The target is an IrrE N-terminal-like domain-containing protein from Lactobacillaceae.

Target sequence: MKLPKQVKVSGIIYSIVEKKHPEDEGHTVWGFTDYEISKIYIRKGLSEQKKRQTLMHELVHAMLHEAGEDERCNDESIVNPLGNMLDQVLQDNPELINR

Starting antibody Fv, heavy chain (HC) and light chain (LC), each numbered sequentially: VH: QVQLQQSGPELVKPGASVKISCKASGYTFTKYPINWVKQRPGQGLEWIGRILPYSGLTNYSEKFKGKATLTADKSSSTAYMHLSSLTSVDSAVYFCARNLLKIWFTFDFDYWGQGTSVTVSS VL: DILLTQSPAILSVSPGERVSLSCRASQSIAELLHWYQQRTNGSPRPLIKYADELVSGIPSRFSGSGSGTDFTLNINSVESEDIADYFCQQIDDSPTTFGAGTKLELK

Folding the sequences together gives this model.
Amino acid sequence: MKLPKQVKVSGIIYSIVEKKHPEDEGHTVWGFTDYEISKIYIRKGLSEQKKRQTLMHELVHAMLHEAGEDERCNDESIVNPLGNMLDQVLQDNPELINR
Amino acid sequence: QVQLQQSGPELVKPGASVKISCKASGYTFTKYPINWVKQRPGQGLEWIGRILPYSGLTNYSEKFKGKATLTADKSSSTAYMHLSSLTSVDSAVYFCARNLLKIWFTFDFDYWGQGTSVTVSS
Amino acid sequence: DILLTQSPAILSVSPGERVSLSCRASQSIAELLHWYQQRTNGSPRPLIKYADELVSGIPSRFSGSGSGTDFTLNINSVESEDIADYFCQQIDDSPTTFGAGTKLELK
């Protein structure tokens, strides 16, 4: 239904902000992670499912950054497949998050 | 200038195969997925599948599994679509198109190739 | 799969007229709809993204609106270069799907 307002990544609180026209390097995007101010932007107007998928993608950016992978955290050829697979694994295995 | 240049028209017999190329220029080929779309008169446009050229990872429409195989050659910045066991319903114009957004599961197609006509005749 | 129904199938207009093209989705797709122009023997050209965002380089006479299931493409003063087929595309669910198009003709 609604995105969470925030998410903790390695002890860092990232704010999740819905924005009508998020941009990354001058291009309109579905999501954008700003590591310096710890914000994840998600485009308004996405379906709830697409917002969730986009948030998972942006979380992989944040996770890699906070893990010290400063070069890989911006490599979409890594982030895309990891985000997609992580989203699928969590959906298929809800017991992993229901402890 | 982003450009997708496709191979020329194909005239083939039923049961044959065809391989269509899509050569990219003006951008970093490995950063953007390439999608393939079929257009038949009266049927509109149908999404076939896409490939991420860096990894070779593919995603297909269920309708085209077993019909289409997508590959990419990073050294030549060229994506390929192989169509097998052709029949008359495979006669169409086939387009390649670049995904604009960095998120793999989106369908924002910003640049399109010129199309490749495939005609399957008996 | 999400069905997109475009109407009318063919629209005949005079230069300078305002036209509206309809696209209706079989289920809500929020704002996840794109519009394309395709001239005879051409490839699709993006016009409008996300229902109402004009693509860079597209004339301001084009505009879009809608959310949910009902979407509209407007051309506020048709020019002869606007003669083409116009398609909508939904990007909410895989596979992405397209409408059958509206053919715009001059009278």

Every structure and outcome here is a model's prediction, and none is a laboratory measurement.

## Design 1: HC 102

Replacing K with W at HC position 102, in CDR-H3, is expected to hurt. The lysine forms salt bridges with target D24 and E76, whereas the tryptophan design has no reliable pose. A bulky, neutral ring probably suits these acidic neighbors poorly. The starting Fv remains the template, the best design so far.

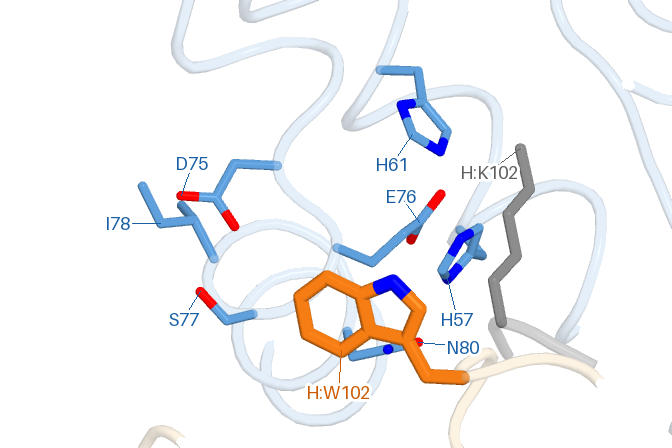
K to W at HC 102, laid onto the template's pose near target H57, E76 and N80, with the old side chain gray, the new orange and target residues blue. Only one of the repeated predictions is pictured each time, with dashes for its possible hydrogen bonds; a bond that most other predictions lack is treated as absent in the text.

## Design 2: HC 105

With F to D at HC position 105, the design ranks worse. The phenylalanine rests against target W30 and Q53, and with aspartate the model cannot place the antibody confidently. A short, charged group is presumably a poor substitute for that nonpolar surface.

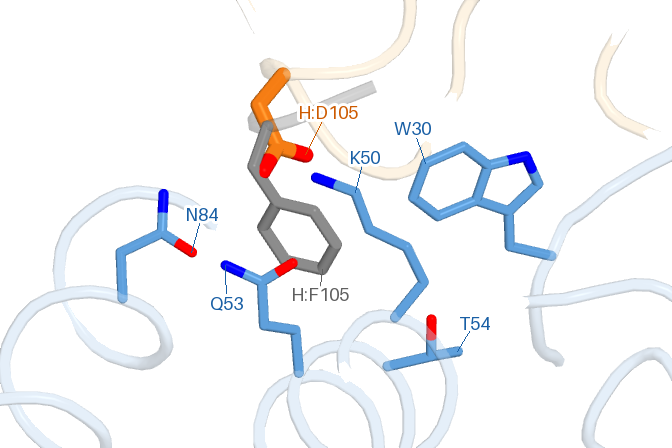
F to D at HC 105, beside target W30 and Q53.

## Design 3: HC 103

I to E at HC position 103 makes binding more likely, by the model. Isoleucine packs against target W30, T54 and H57. Glutamate packs against V29, W30 and H57 and hydrogen-bonds to the backbone of W30 and G31, while HC K102 also reaches that of G31. Satisfying these backbone groups appears to outweigh the like charge of nearby target E58. This design becomes the template.

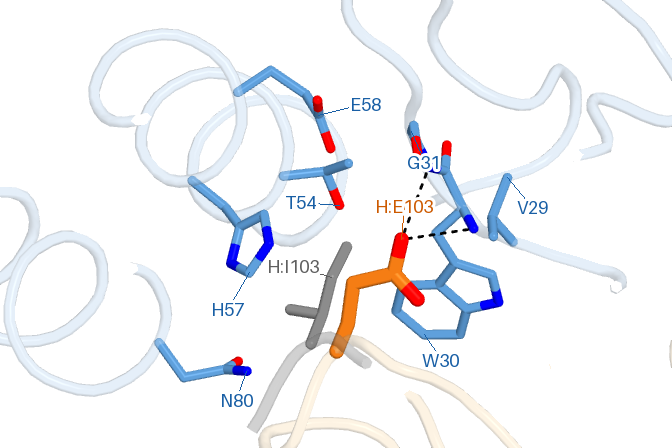
I to E at HC 103, among target V29, W30, G31 and E58.

## Design 4: HC 101

The replacement L to Y at HC position 101 is expected to give a weaker binder. Leucine lies against target T28 and W30; tyrosine instead meets E76 and hydrogen-bonds to its backbone. Meanwhile HC K102 regains target D24 but loses its bonds to G31 and E58, which may cost more than the tyrosine gains. The template stays.

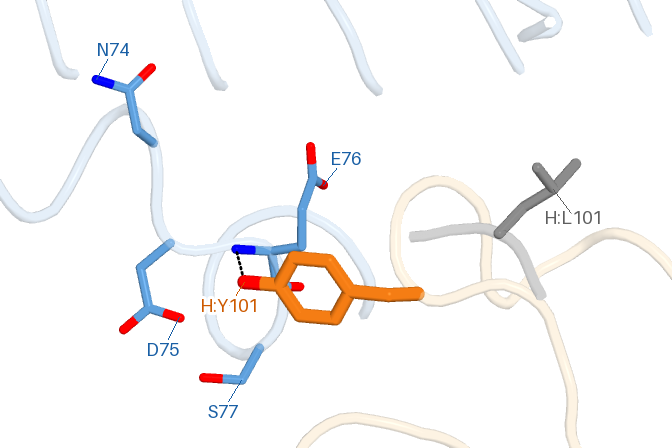
L to Y at HC 101, near target D75 and E76, with the old binder laid onto the new pose.

## Design 5: HC 102

K to R at HC position 102 ranks worse. In this template, lysine bridges to target E58 and E76 and hydrogen-bonds to the G31 backbone. Arginine loses these bonds, keeping only packing on E76 and a main-chain bond to N80. Charge alone seems insufficient: the broad guanidinium group may not fit where a compact amine does.

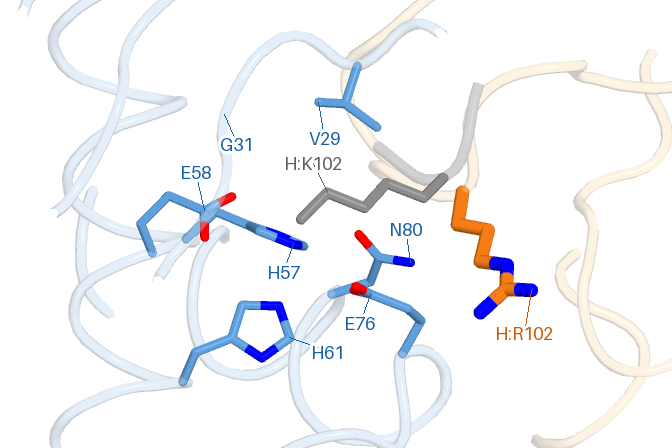
K to R at HC 102, near target G31, E58 and E76.

## Design 6: LC 92

By the model, D to S at LC position 92, in CDR-L3, leaves the antibody less likely to bind. Aspartate hydrogen-bonds to target S47, with main-chain bonds to Q49 and K50. Serine merely grazes K50, suggesting that a shorter, neutral side chain cannot hold this loop against the start of the target's helix.

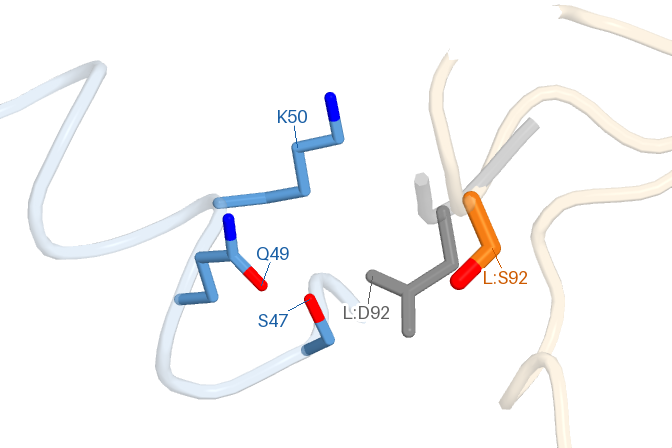
D to S at LC 92, beside target S47, Q49 and K50.

## Design 7: HC 105

A large predicted loss follows F to P at HC position 105. The template's phenylalanine covers target W30, Q53, T54 and H57, and no dependable pose emerges with proline. Proline removes the aromatic ring and restricts the backbone, and either could be responsible.

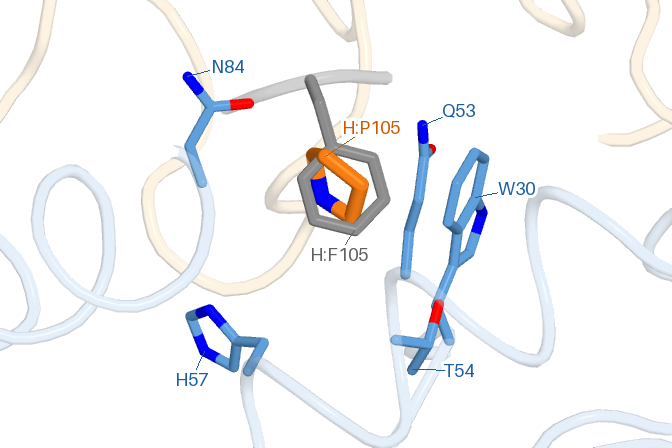
F to P at HC 105, near target W30, Q53, T54 and H57.

## Design 8: HC 102

The design with K to P at HC position 102 ranks worse. Proline still touches target E76 and N80 but cannot form lysine's salt bridges, and HC E103 loses its bond to the W30 backbone. HC E103 also now lies near target E76, so the lysine may help offset the crowding of negative charges.

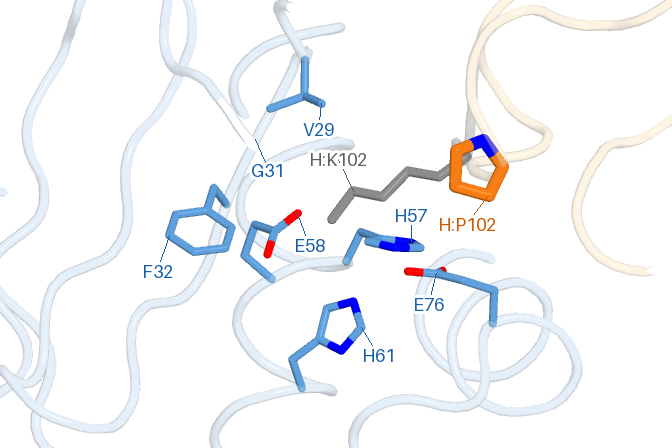
K to P at HC 102, near target G31, E58 and E76.

## Design 9: LC 50

Y to T at LC position 50, in CDR-L2, is expected to help. Tyrosine packs against target W30 and R43 and hydrogen-bonds to W30. Threonine gives up the packing on W30, keeps the hydrogen bond and adds a main-chain bond to R43. Elsewhere, HC K31 gains a salt bridge with target D75, and HC L101 moves from T28 and W30 to E76. The smaller residue may let the antibody settle differently. This is the new template.

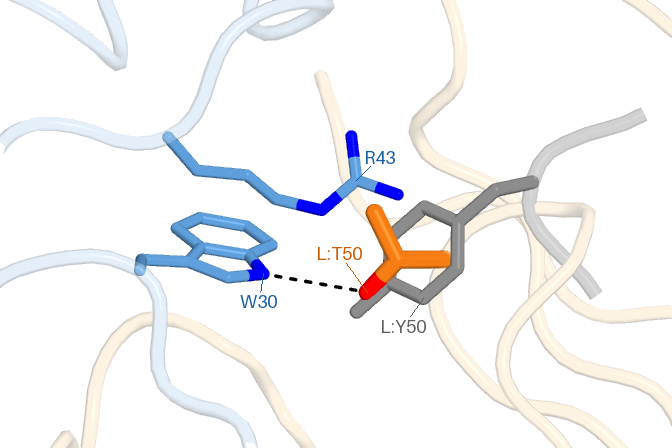
Y to T at LC 50, beside target W30 and R43.

## Design 10: HC 105 and 106

Together, F to Y at HC position 105 and T to W at HC position 106 rank far worse. Both original residues lean on target W30, and the new pair yields no trustworthy pose. Crowding is plausible, though neither replacement can be blamed individually.

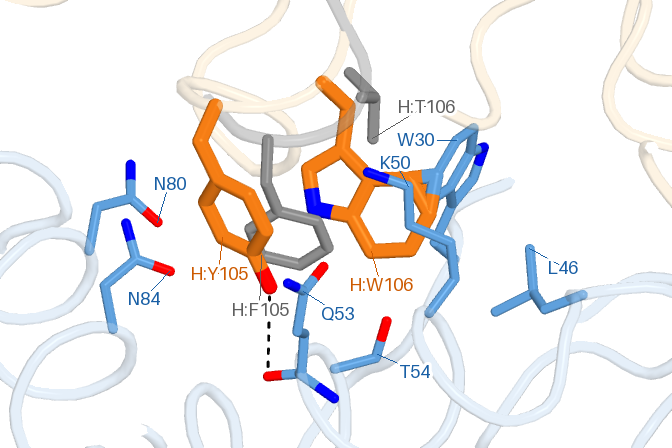
F to Y at HC 105 and T to W at HC 106, near target W30 and Q53.

## Design 11: HC 101 and LC 93

Combining L to Y at HC position 101 with D to Q at LC position 93 gives what is expected to be a stronger binder. Tyrosine keeps leucine's contacts with target E76 and N80 and adds hydrogen bonds to D75 and the E76 backbone. LC 93 only brushes target Q49, before and after, while LC D92 loses its bonds to Q49.

The same tyrosine ranked worse in design 4, but here position 101 already faces E76, which may explain the difference. Removing the LC aspartate's charge could also matter, so the credit cannot be divided. Both replacements enter the template.

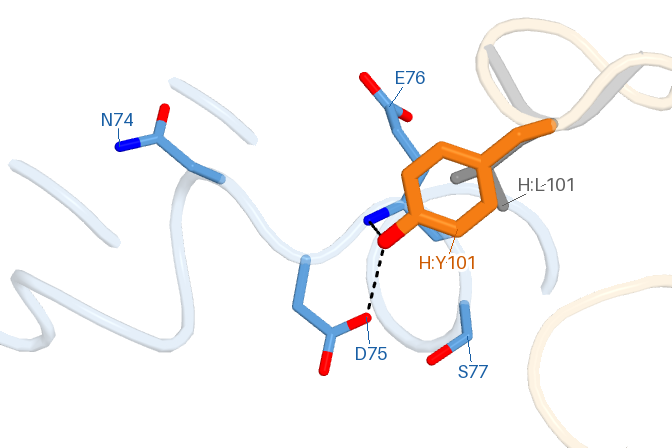
L to Y at HC 101, beside target D75 and E76.

## Design 12: HC 101 and LC 50

Y to S at HC position 101, paired with T to E at LC position 50, makes binding far less likely, by the model. No convincing pose remains. Serine probably cannot match tyrosine's reach to target D75, and glutamate may fit poorly where threonine meets W30 and R43, but their effects are not separable.

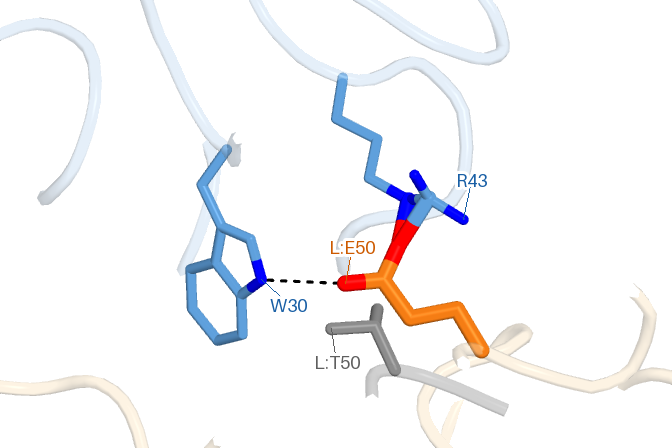
T to E at LC 50, near target W30 and R43.

## Design 13: HC 101 and 102

Y to L at HC position 101 and K to P at HC position 102 are together expected to hurt greatly. The pose shifts: leucine packs against target W30 instead of bonding to D75 and E76, and proline lacks lysine's salt bridge with D24. HC K31 also lets go of target D75. Losing the hold on these acidic residues is a likely cause.

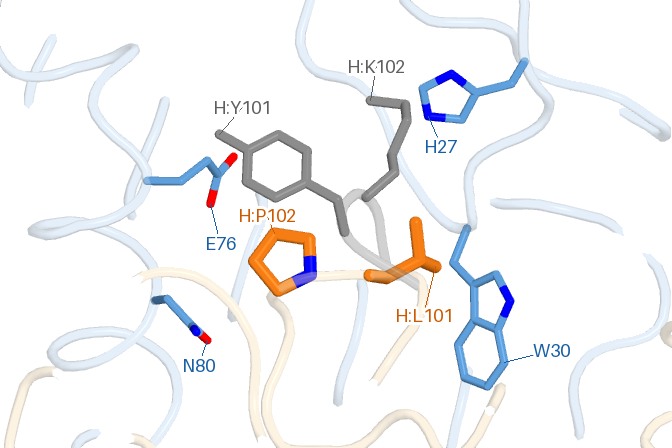
Y to L at HC 101 and K to P at HC 102, near target W30, E76 and N80, with the old binder laid onto the new pose.

## Design 14: HC 103

With E to Y at HC position 103, the design ranks far worse. Tyrosine packs against target W30, T54 and H57 and hydrogen-bonds to E58 and the G31 backbone. However, glutamate's bond to the W30 backbone disappears, and both HC K31 and HC Y101 lose target D75. The larger ring seems to gain local contacts at the expense of the wider fit.

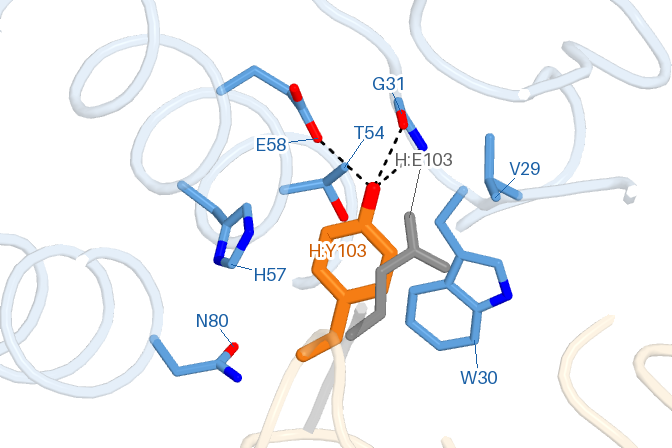
E to Y at HC 103, among target W30, G31, H57 and E58.

## Design 15: HC 103 and 106

A much weaker binder is expected from E to R at HC position 103 plus T to R at HC position 106. The model finds no secure pose. Arginine might seem to complement target E58, but it cannot accept backbone hydrogen bonds as glutamate does. Extra bulk where threonine meets target W30 could equally be at fault.

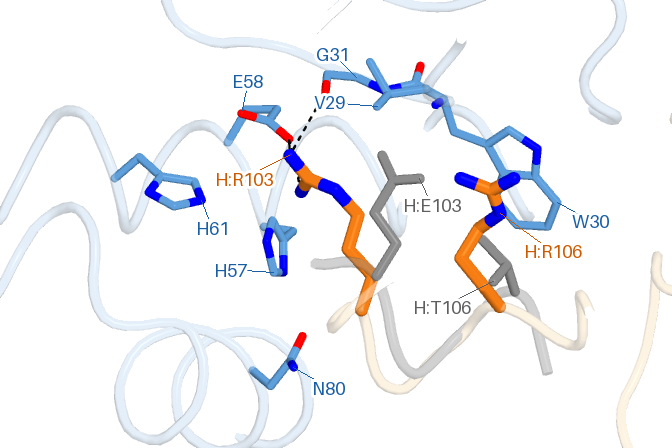
E to R at HC 103 and T to R at HC 106, near target W30, G31 and E58.

## Design 16: HC 103 and 105

The pair E to I at HC position 103 and F to L at HC position 105 ranks far worse. Isoleucine loses the bonds to the target backbone and hardly reaches N80. Leucine touches target Q53 and N84, leaving W30, T54 and H57. Neither position now contacts W30, which may account for the joint loss.

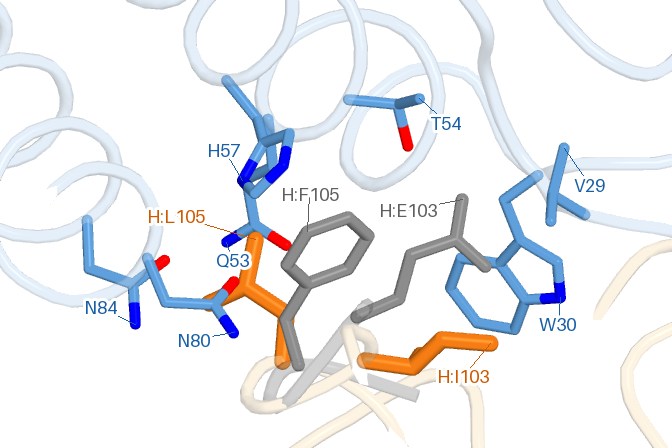
E to I at HC 103 and F to L at HC 105, near target W30, Q53 and N84.

## Design 17: HC 101

Y to R at HC position 101 is expected to hurt. Arginine keeps only the main-chain bond to target N80 and forms no salt bridge with D75 or E76. Tyrosine's flat ring and hydroxyl apparently suit this surface better than a flexible, positive side chain. The template is unchanged.

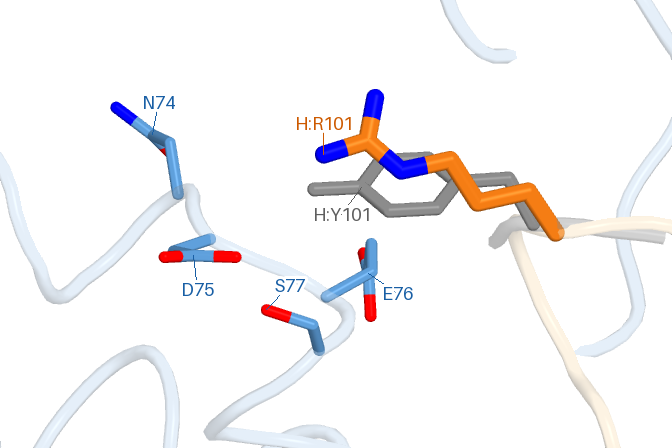
Y to R at HC 101, beside target D75 and E76.

## What the predictions favor

The best overall is design 11, which ranks far better than the start and has a confidently predicted interface. It carries L to Y at HC 101, I to E at HC 103, Y to T at LC 50 and D to Q at LC 93.

Final sequences: VH: QVQLQQSGPELVKPGASVKISCKASGYTFTKYPINWVKQRPGQGLEWIGRILPYSGLTNYSEKFKGKATLTADKSSSTAYMHLSSLTSVDSAVYFCARNLYKEWFTFDFDYWGQGTSVTVSS VL: DILLTQSPAILSVSPGERVSLSCRASQSIAELLHWYQQRTNGSPRPLIKTADELVSGIPSRFSGSGSGTDFTLNINSVESEDIADYFCQQIDQSPTTFGAGTKLELK

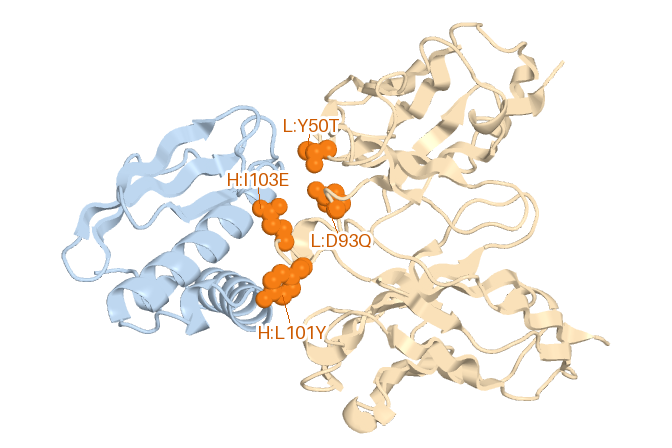
The final complex, with the target pale blue, the binder pale orange and the side chains that differ from the start as orange spheres.

The predictions favor a binder that surrounds target W30 and engages the acidic residues D24, D75 and E76. CDR-H3 carries much of this interface. It needs lysine at HC 102, glutamate at HC 103 to bond with the backbone of target W30 and G31, and phenylalanine at HC 105 to cover W30 and the adjacent helix. Tyrosine at HC 101 is favored alongside LC T50 and LC Q93, joining HC K31 at target D75.

On the light chain, the model prefers small, polar threonine at LC 50 and aspartate at LC 92. LC E31, D52 and E53, never varied, form salt bridges with target R43.

The changes to avoid are removing HC K102 or HC F105, placing a large ring at HC 103, and choosing arginine merely because acidic residues are near. Enlarging HC T106 is also suspect, although it was tried only in pairs.